# Designing an antibody Fv against a putative Se/S carrier domain

The target is a putative Se/S carrier protein-like domain-containing protein from Bacillota, and the sequence used here may be just one domain of it. The site spans a helix face, a neighbouring strand surface and adjoining loops. All structures and binding outcomes here are computed, not measured.

Target sequence: MTTCAVFRSRSQALSFASRLSASGVRVSVVPAPKEAGIGCGLCVKFSSRDYSKARTILSMYGYDSFRGFFG

Starting Fv: VH: EVQLQQSGAELVRPGALVKLSCKASGFTRTGSISHWVKQRPEQGLELIGWINTGFGVTIYDPKFQDKASITADTSSNTAYLQLSSLTSEDTAVYYCARDDGDSLLYWGQGTTLTVSS VL: DIKMTQSPSSMSASLGESVTITCKASRDIDYDLSWYQQKPWKSPKTLIYYTDNLKDGVPSRFSGSGSGQDYSLTISSLESDDTATYYCLQDDTAYDTFGSGTKLELK

The two are predicted to dock like this:
Amino acid sequence: MTTCAVFRSRSQALSFASRLSASGVRVSVVPAPKEAGIGCGLCVKFSSRDYSKARTILSMYGYDSFRGFFG
Amino acid sequence: EVQLQQSGAELVRPGALVKLSCKASGFTRTGSISHWVKQRPEQGLELIGWINTGFGVTIYDPKFQDKASITADTSSNTAYLQLSSLTSEDTAVYYCARDDGDSLLYWGQGTTLTVSS
Amino acid sequence: DIKMTQSPSSMSASLGESVTITCKASRDIDYDLSWYQQKPWKSPKTLIYYTDNLKDGVPSRFSGSGSGQDYSLTISSLESDDTATYYCLQDDTAYDTFGSGTKLELK
Repeated sequence: MTTCAVFRSRSQALSFASRLSASGVRVSVVPAPKEAGIGCGLCVKFSSRDYSKARTILSMYGYDSFRGFFG
Repeated sequence: EVQLQQSGAELVRPGALVKLSCKASGFTRTGSISHWVKQRPEQGLELIGWINTGFGVTIYDPKFQDKASITADTSSNTAYLQLSSLTSEDTAVYYCARDDGDSLLYWGQGTTLTVSS
Repeated sequence: DIKMTQSPSSMSASLGESVTITCKASRDIDYDLSWYQQKPWKSPKTLIYYTDNLKDGVPSRFSGSGSGQDYSLTISSLESDDTATYYCLQDDTAYDTFGSGTKLELK
């Protein structure tokens, strides 16, 4: 199963992807799903097994364009 | 020094397929984004899409979703734009532009594509 | 999706004057706006990135400002070489969006 972390900001999405990848998580970046309702956002996809690592990174850094997890 | 060298002009027939290239040097970061930009004669600039190979992401403007395919070869530091089902509306200059993760774009010299009916 | 409204579409000005070109985004783009100069038959040239950072080699008579939805390019002490089309670009979101351009002619 995969989880999608959604960001409005392109630079924040790529920064989050970089940090999550550096922690050993395989990531990909795709357009945000329509159900997120933010239009032209990005989503960082990762395995749901790594949800706790993703939450940790979100809590350590200021990602004010983060809009939630989907999937 | 940052440089972007684009492939030469193309003259093609309608319905054809073309692949344009943009060879980069001087870019070092995984956050680097390569853009492809279209400019029809006497018209403005419009984004086709962009690629970042560090995270395996390619993003297209919706109006080009079914027209363009953007790829890259990291070993040769080259980005590609493939355009399919060409029509006269595809006659334009195509620019590549690339940053090094900092939104400071450097521009290629442009490639002129002419689709002759 | 972000709409960028650039104005004016064209203008004429005299040597030595100051001009201001504006771009308005349909939503807050958090300083993610850049300015480009394009002369006929040439590729665009970066002037300013991230609202107010002047690219090395660009004359200091070019300056940028703005926040939120509203951004401006100011060109002071106009020279004949400034005859060009100017574009803004937002890159806050997944798709970059260009303004429609401003043609500047010097007399």

Numbering runs sequentially along each chain and follows no antibody scheme.

At the start, heavy-chain I33, W50, F55, V57 and I59 cover a mostly nonpolar patch that includes target L14, A17, V29, P31 and L42. Light-chain CDR-L3 makes backbone hydrogen bonds with target R10 and C40, and its aspartates form salt bridges with target R8 and R10. Each mutant is built on the current lead and compared with it.

## CDR-L3 and the target loop at R8 and S9

Versus the starting design, the mutant with heavy-chain G54K and light-chain D92Y is predicted to be the stronger binder. In CDR-L3, position 92 gives up a salt bridge with target R8 and lays a ring against target S9, keeping its backbone hydrogen bond with target R10. In CDR-H2, the lysine grazes target S18, where glycine had no steady contact.

An exposed salt bridge competes with water, so packing may be worth more here, although either substitution could supply the gain. This mutant becomes the current lead.

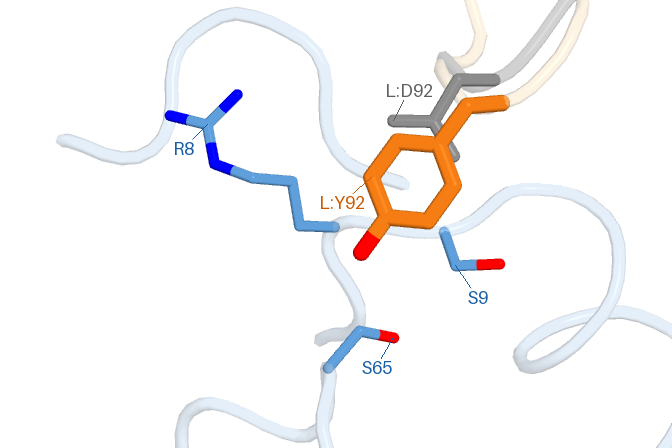
Light-chain D92Y beside target R8, S9 and S65, with the old side chain gray, the new one orange and target residues blue. Dashes in these pictures mark polar contacts in a single prediction; the description keeps to bonds found in a majority of the models.

Next come heavy-chain I33V/D102F and light-chain Y92F, and the prediction is reduced binding. Isoleucine 33 in CDR-H1 rests on target R10, whereas the shorter valine only brushes target R10 and L14. Heavy-chain position 102 has no steady contact before or after. Light-chain F92 packs against target R8 and S9 and keeps the backbone bond, so looser packing at heavy-chain 33 is a plausible cost. The lead is unchanged.

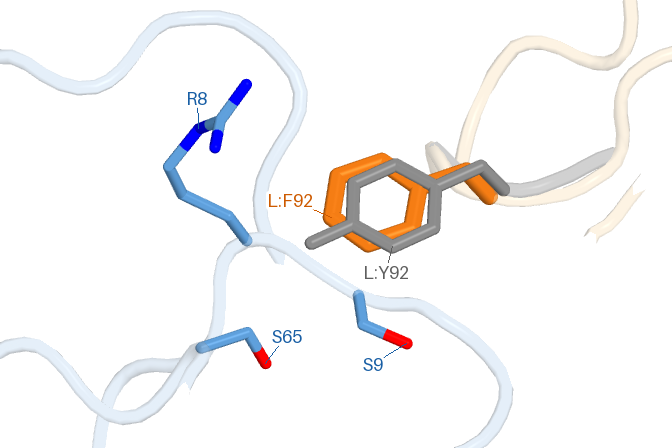
Light-chain Y92F with target R8, S9 and S65.

## The CDR-H2 tip and the surroundings of target R10

With heavy-chain F55H and light-chain D96A introduced, predicted affinity falls sharply. In the lead, heavy-chain F55 lies against target A17, S18, V27 and V29, and its backbone hydrogen-bonds with V29. Light-chain D96 forms a salt bridge with target R10. Histidine is more polar than phenylalanine, and alanine offers arginine no partner. The mutant cannot be placed reliably on the target, so these remain possible explanations, and the lead stands.

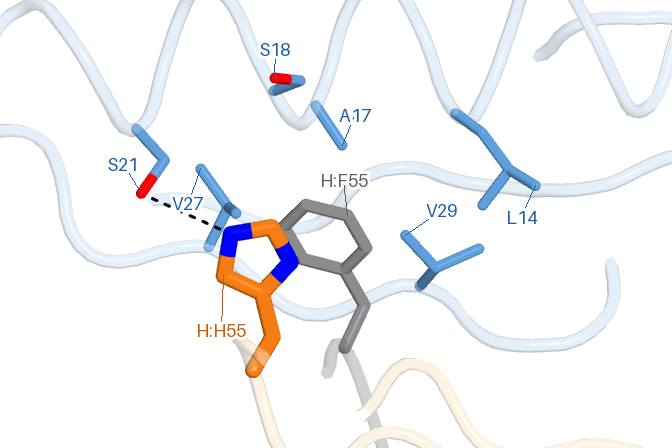
Heavy-chain F55H with target L14, A17, S18, S21, V27 and V29.

Heavy-chain G31N with light-chain D96S is predicted to bind more tightly than the current lead. The serine replaces the salt bridge to target R10 with a hydrogen bond, and heavy-chain H35 also hydrogen-bonds to that arginine. The asparagine lightly touches target L14 and S18, adding contact that glycine lacked, while heavy-chain F55 extends to target S21. Neutral polar partners seem able to satisfy target R10, so the charge at light-chain 96 is dispensable in this setting. Both substitutions are carried forward.

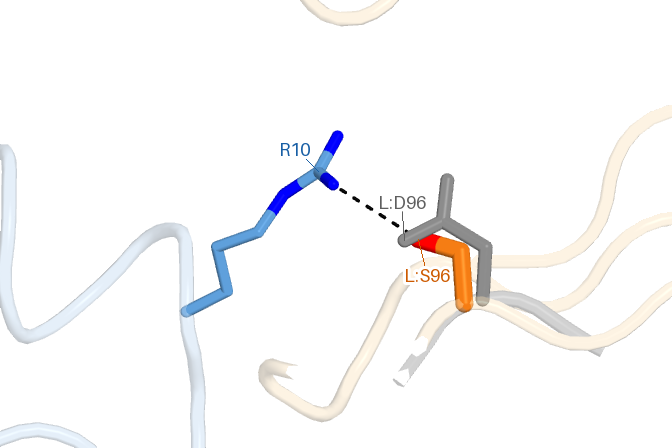
Light-chain D96S beside target R10.

For heavy-chain F55Y/V57G, the predicted call is a large loss of binding. In the lead, both residues pack against target V29. Tyrosine brings a hydroxyl to a largely nonpolar patch, while glycine removes a side chain and may loosen CDR-H2. No trustworthy pose emerges to show which matters more, and the pair is dropped.

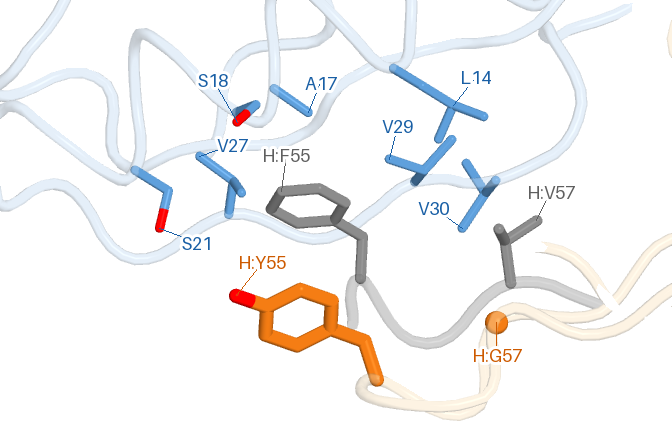
Heavy-chain F55Y/V57G laid onto the earlier design's pose, with target L14, A17, S18, S21, V27, V29 and V30.

With heavy-chain I33F/I59L, modelled affinity drops steeply. Phenylalanine meets target R10 and L14 as isoleucine did, but leucine 59 loses target P31 and only skims L42. Heavy-chain N52 and F55 gain contact with target L14, while F55 loses target S18, S21 and its backbone bond with V29. The larger ring or the altered branching may displace CDR-H2, a reminder that equally hydrophobic residues can differ in fit. The lead keeps both isoleucines.

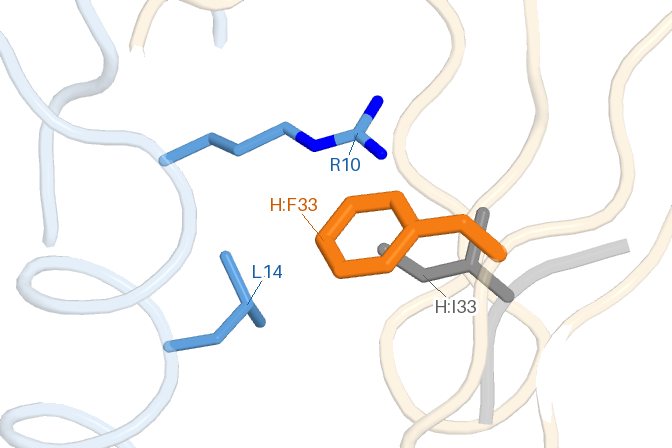
Heavy-chain I33F with target R10 and L14.

Against the current lead, heavy-chain F55Y with light-chain D91W is expected to be a much weaker binder. Tryptophan removes a salt bridge to target R10 and puts a bulky ring in its place. The model again finds no dependable pose. Both mutants containing heavy-chain Y55 behave this way, which casts suspicion on the hydroxyl, although each has a disruptive second substitution. Neither change is kept.

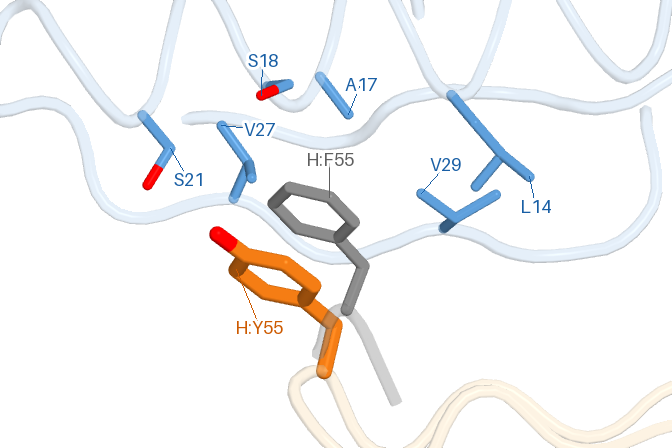
Heavy-chain F55Y laid onto the earlier design's pose, with target L14, A17, S18, S21, V27 and V29.

Now take heavy-chain F55L and light-chain T93S/Y95L, which are predicted to reduce binding greatly. In the lead, light-chain T93 and Y95 both rest against target C40, so this mutant trims the side chains there while also removing the ring from the CDR-H2 tip. Its placement is too uncertain to give new contacts or single out a cause. The lead stays as it is.

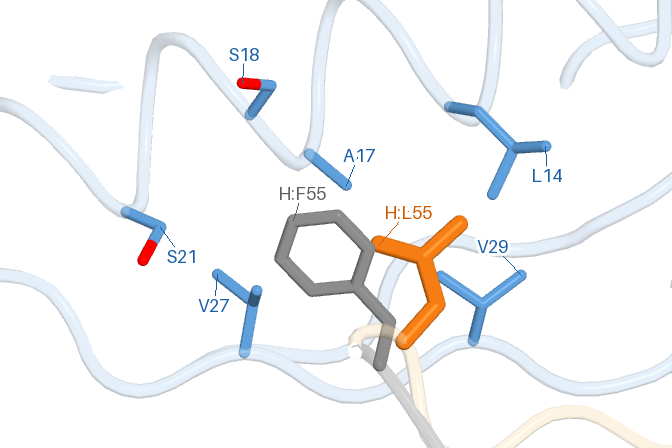
Heavy-chain F55L laid onto the earlier design's pose, with target L14, A17, S18, S21, V27 and V29.

## The target helix and the loop at C40

With light-chain D32E/T93S introduced, predicted affinity rises. Aspartate 32 in CDR-L1 only grazes target S9 and S11, whereas glutamate, one methylene longer, hydrogen-bonds to S11. Serine 93 preserves the contact with target C40, and light-chain A94 now packs against target C40 and G41. A close approach between like charges, light-chain D30 and target D64, disappears, as does the contact of heavy-chain F55 with target S21. Better reach and a snugger CDR-L3 may both contribute, and this mutant becomes the lead.

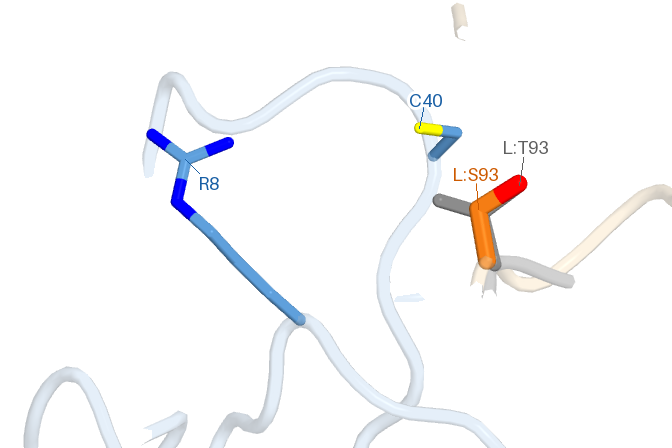
Light-chain T93S with target R8 and C40.

Heavy-chain N52F/F55L with light-chain D91S is modelled as a stronger binder than the current lead. Phenylalanine 52 packs against target L14, where asparagine had no steady contact. Leucine 55 retains only target A17 from the ring's broad footprint and loses the backbone bond with target V29. Light-chain S91 gives up the salt bridge and has little contact with target R10.

Elsewhere, heavy-chain W50 gains target L14, heavy-chain I59 gains target V30, and light-chain I2 meets target C40 as light-chain A94 eases away from C40 and G41. Covering target L14 plausibly outweighs the losses, and all three substitutions are carried forward.

Notice that the lead now holds both heavy-chain F55L and light-chain T93S. Their earlier poor showing may therefore reflect light-chain Y95L, or a need for companions such as heavy-chain F52.

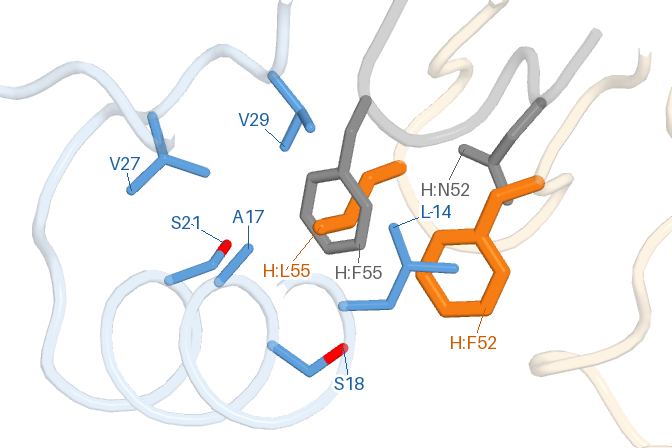
Heavy-chain F55L and N52F with target L14, A17, S18, S21, V27 and V29.

## The CDR-H2 flanks and the rim of CDR-L3

For heavy-chain F52L with light-chain S93E, the prediction is much weaker binding. Leucine still contacts target L14, and glutamate keeps target C40 while adding a salt bridge with target R8. However, heavy-chain I33 loses target R10 and L14, and heavy-chain H35 loses its hydrogen bond to R10. A new charge pair at the edge apparently cannot repay a loosened centre. The lead is retained.

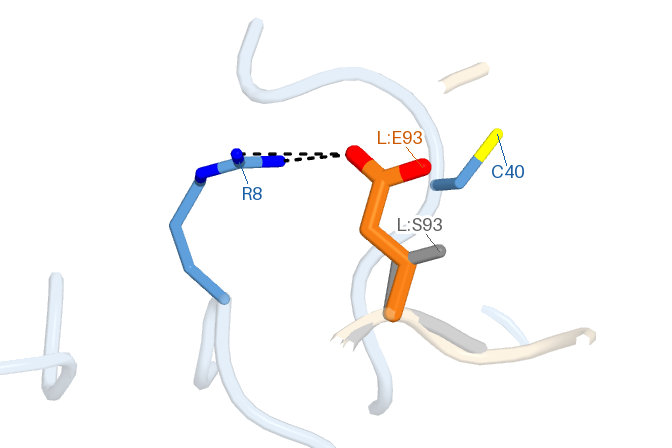
Light-chain S93E with target R8 and C40.

With heavy-chain L55I/I59P, computed affinity falls a long way. Isoleucine 55 adds target V27 to its contact with A17. Proline 59 keeps target P31 and L42 but loses V30, and light-chain Y95 comes away from target C40. These modest changes do not fully explain so large a drop, though proline may strain the backbone beside CDR-H2. Both substitutions are discarded.

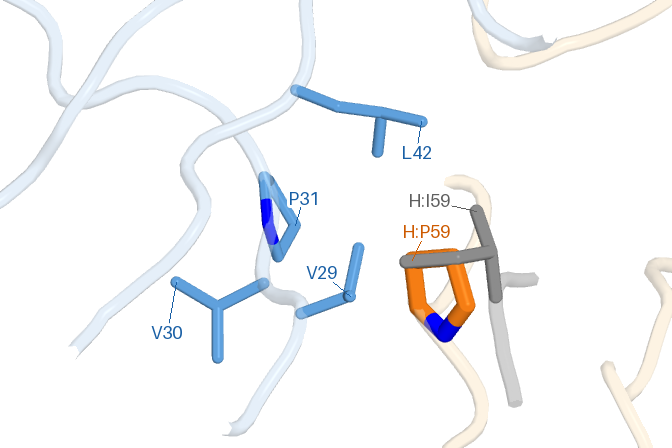
Heavy-chain I59P with target V29, V30, P31 and L42.

Versus the current lead, heavy-chain W50I with light-chain S93R is expected to bind far more weakly. Tryptophan spans target R10, L14 and L42, whereas isoleucine reaches only R10. Heavy-chain I33 and H35 also lose their hold on that arginine. Light-chain R93 hydrogen-bonds to the backbone of target I38 and G39, but brings positive charge close to target R8. Even a new salt bridge from light-chain D28 to target R8 seems unable to offset the missing central ring. The lead is unchanged.

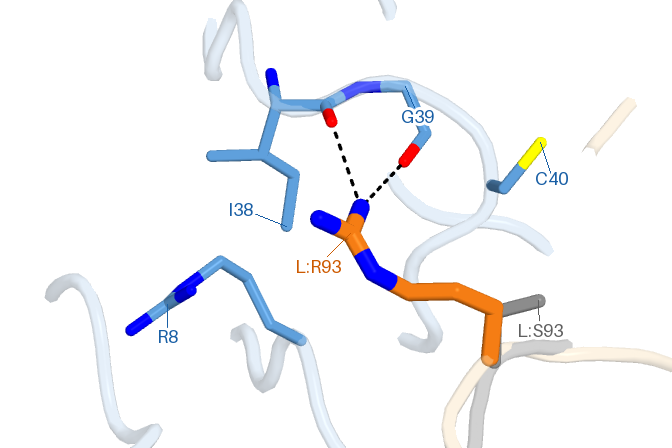
Light-chain S93R with target R8, I38, G39 and C40.

Heavy-chain I59Y with light-chain Y92Q is predicted to reduce binding markedly. Tyrosine 59 keeps target P31 and L42 but misses V30. Glutamine 92 keeps target S9 and the backbone bond with R10, yet loses the packing that tyrosine makes against target R8 in this lead. CDR-L1 gains hydrogen bonds to target R8 and S9, while light-chain I2 and S93 lose target C40. Here too, added polar contacts appear a poor exchange for packing, and the lead holds.

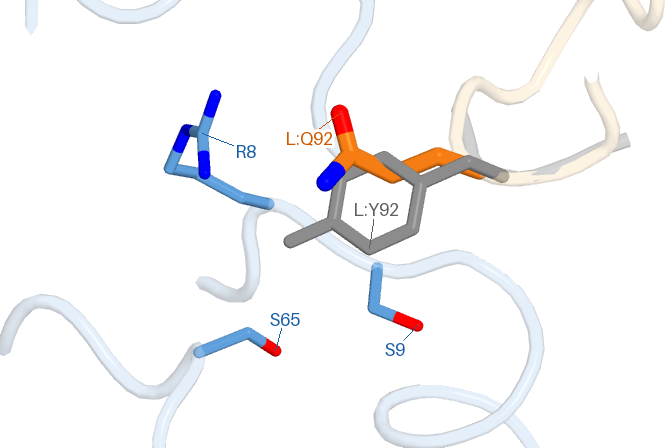
Light-chain Y92Q with target R8, S9 and S65.

With light-chain Y92E/Y95R introduced, predicted affinity declines severely. Glutamate forms a salt bridge with target R8, much as the starting aspartate did, but gives up the ring's packing on R8 and S9. Arginine 95 leaves target C40 and only brushes P31. Light-chain S93 also loses target C40, and light-chain E32 loses its hydrogen bond to target S11. The tyrosines may support the fit of the surrounding loops, and both stay in the lead.

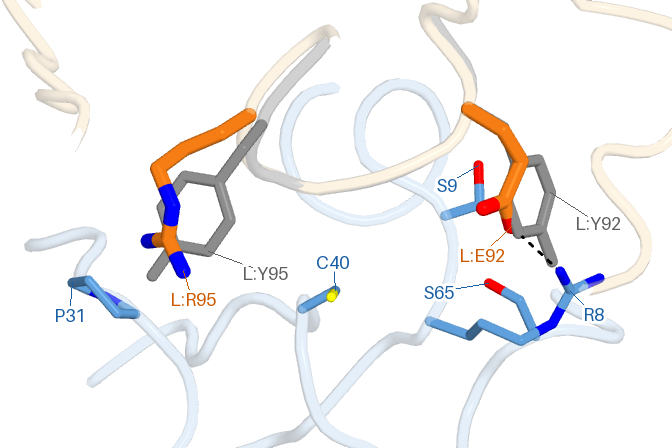
Light-chain Y92E/Y95R with target R8, S9, P31, C40 and S65.

## What this target wants from a binder

The best design overall carries heavy-chain G31N/N52F/G54K/F55L and light-chain D32E/D91S/D92Y/T93S/D96S. It is predicted to bind far better than the starting Fv, and its interface is modelled with confidence.

Final Fv: VH: EVQLQQSGAELVRPGALVKLSCKASGFTRTNSISHWVKQRPEQGLELIGWIFTKLGVTIYDPKFQDKASITADTSSNTAYLQLSSLTSEDTAVYYCARDDGDSLLYWGQGTTLTVSS VL: DIKMTQSPSSMSASLGESVTITCKASRDIDYELSWYQQKPWKSPKTLIYYTDNLKDGVPSRFSGSGSGQDYSLTISSLESDDTATYYCLQSYSAYSTFGSGTKLELK

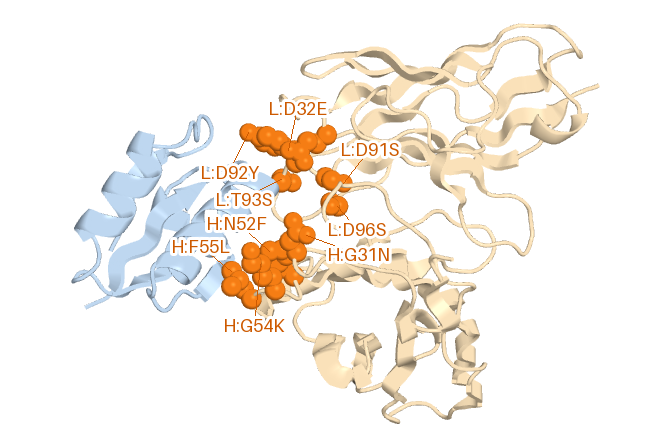
The whole final complex, with the target pale blue, the binder pale orange and side chains that differ from the start as orange spheres.

Because substitutions were always combined, preferences at single positions are inferences. The predictions favor a well-filled hydrophobic centre, with heavy-chain W50, F52 and I33 around target L14 and the aliphatic part of R10. Heavy-chain V57 and I59 extend this cover over target V29, V30, P31 and L42. Heavy-chain 55 suits a nonpolar side chain: phenylalanine, or leucine when F52 is present.

On the light chain, the predictions favor tyrosine at 92 against target R8 and S9, a small serine at 93 and tyrosine at 95 beside target C40, and glutamate at 32 reaching target S11. The backbone bonds from light-chain 92 and 94 to target R10 and C40 are worth preserving. Target R10 can be served by a hydrogen bond from heavy-chain H35, with serines replacing the aspartates at light-chain 91 and 96.

The predictions argue against shrinking heavy-chain 50 or 52, reshaping heavy-chain 33 or 59, placing polar rings at heavy-chain 55, and putting charges at light-chain 92, 93 or 95. Although the target presents arginines, the favored designs meet them mainly with close packing and hydrogen bonds.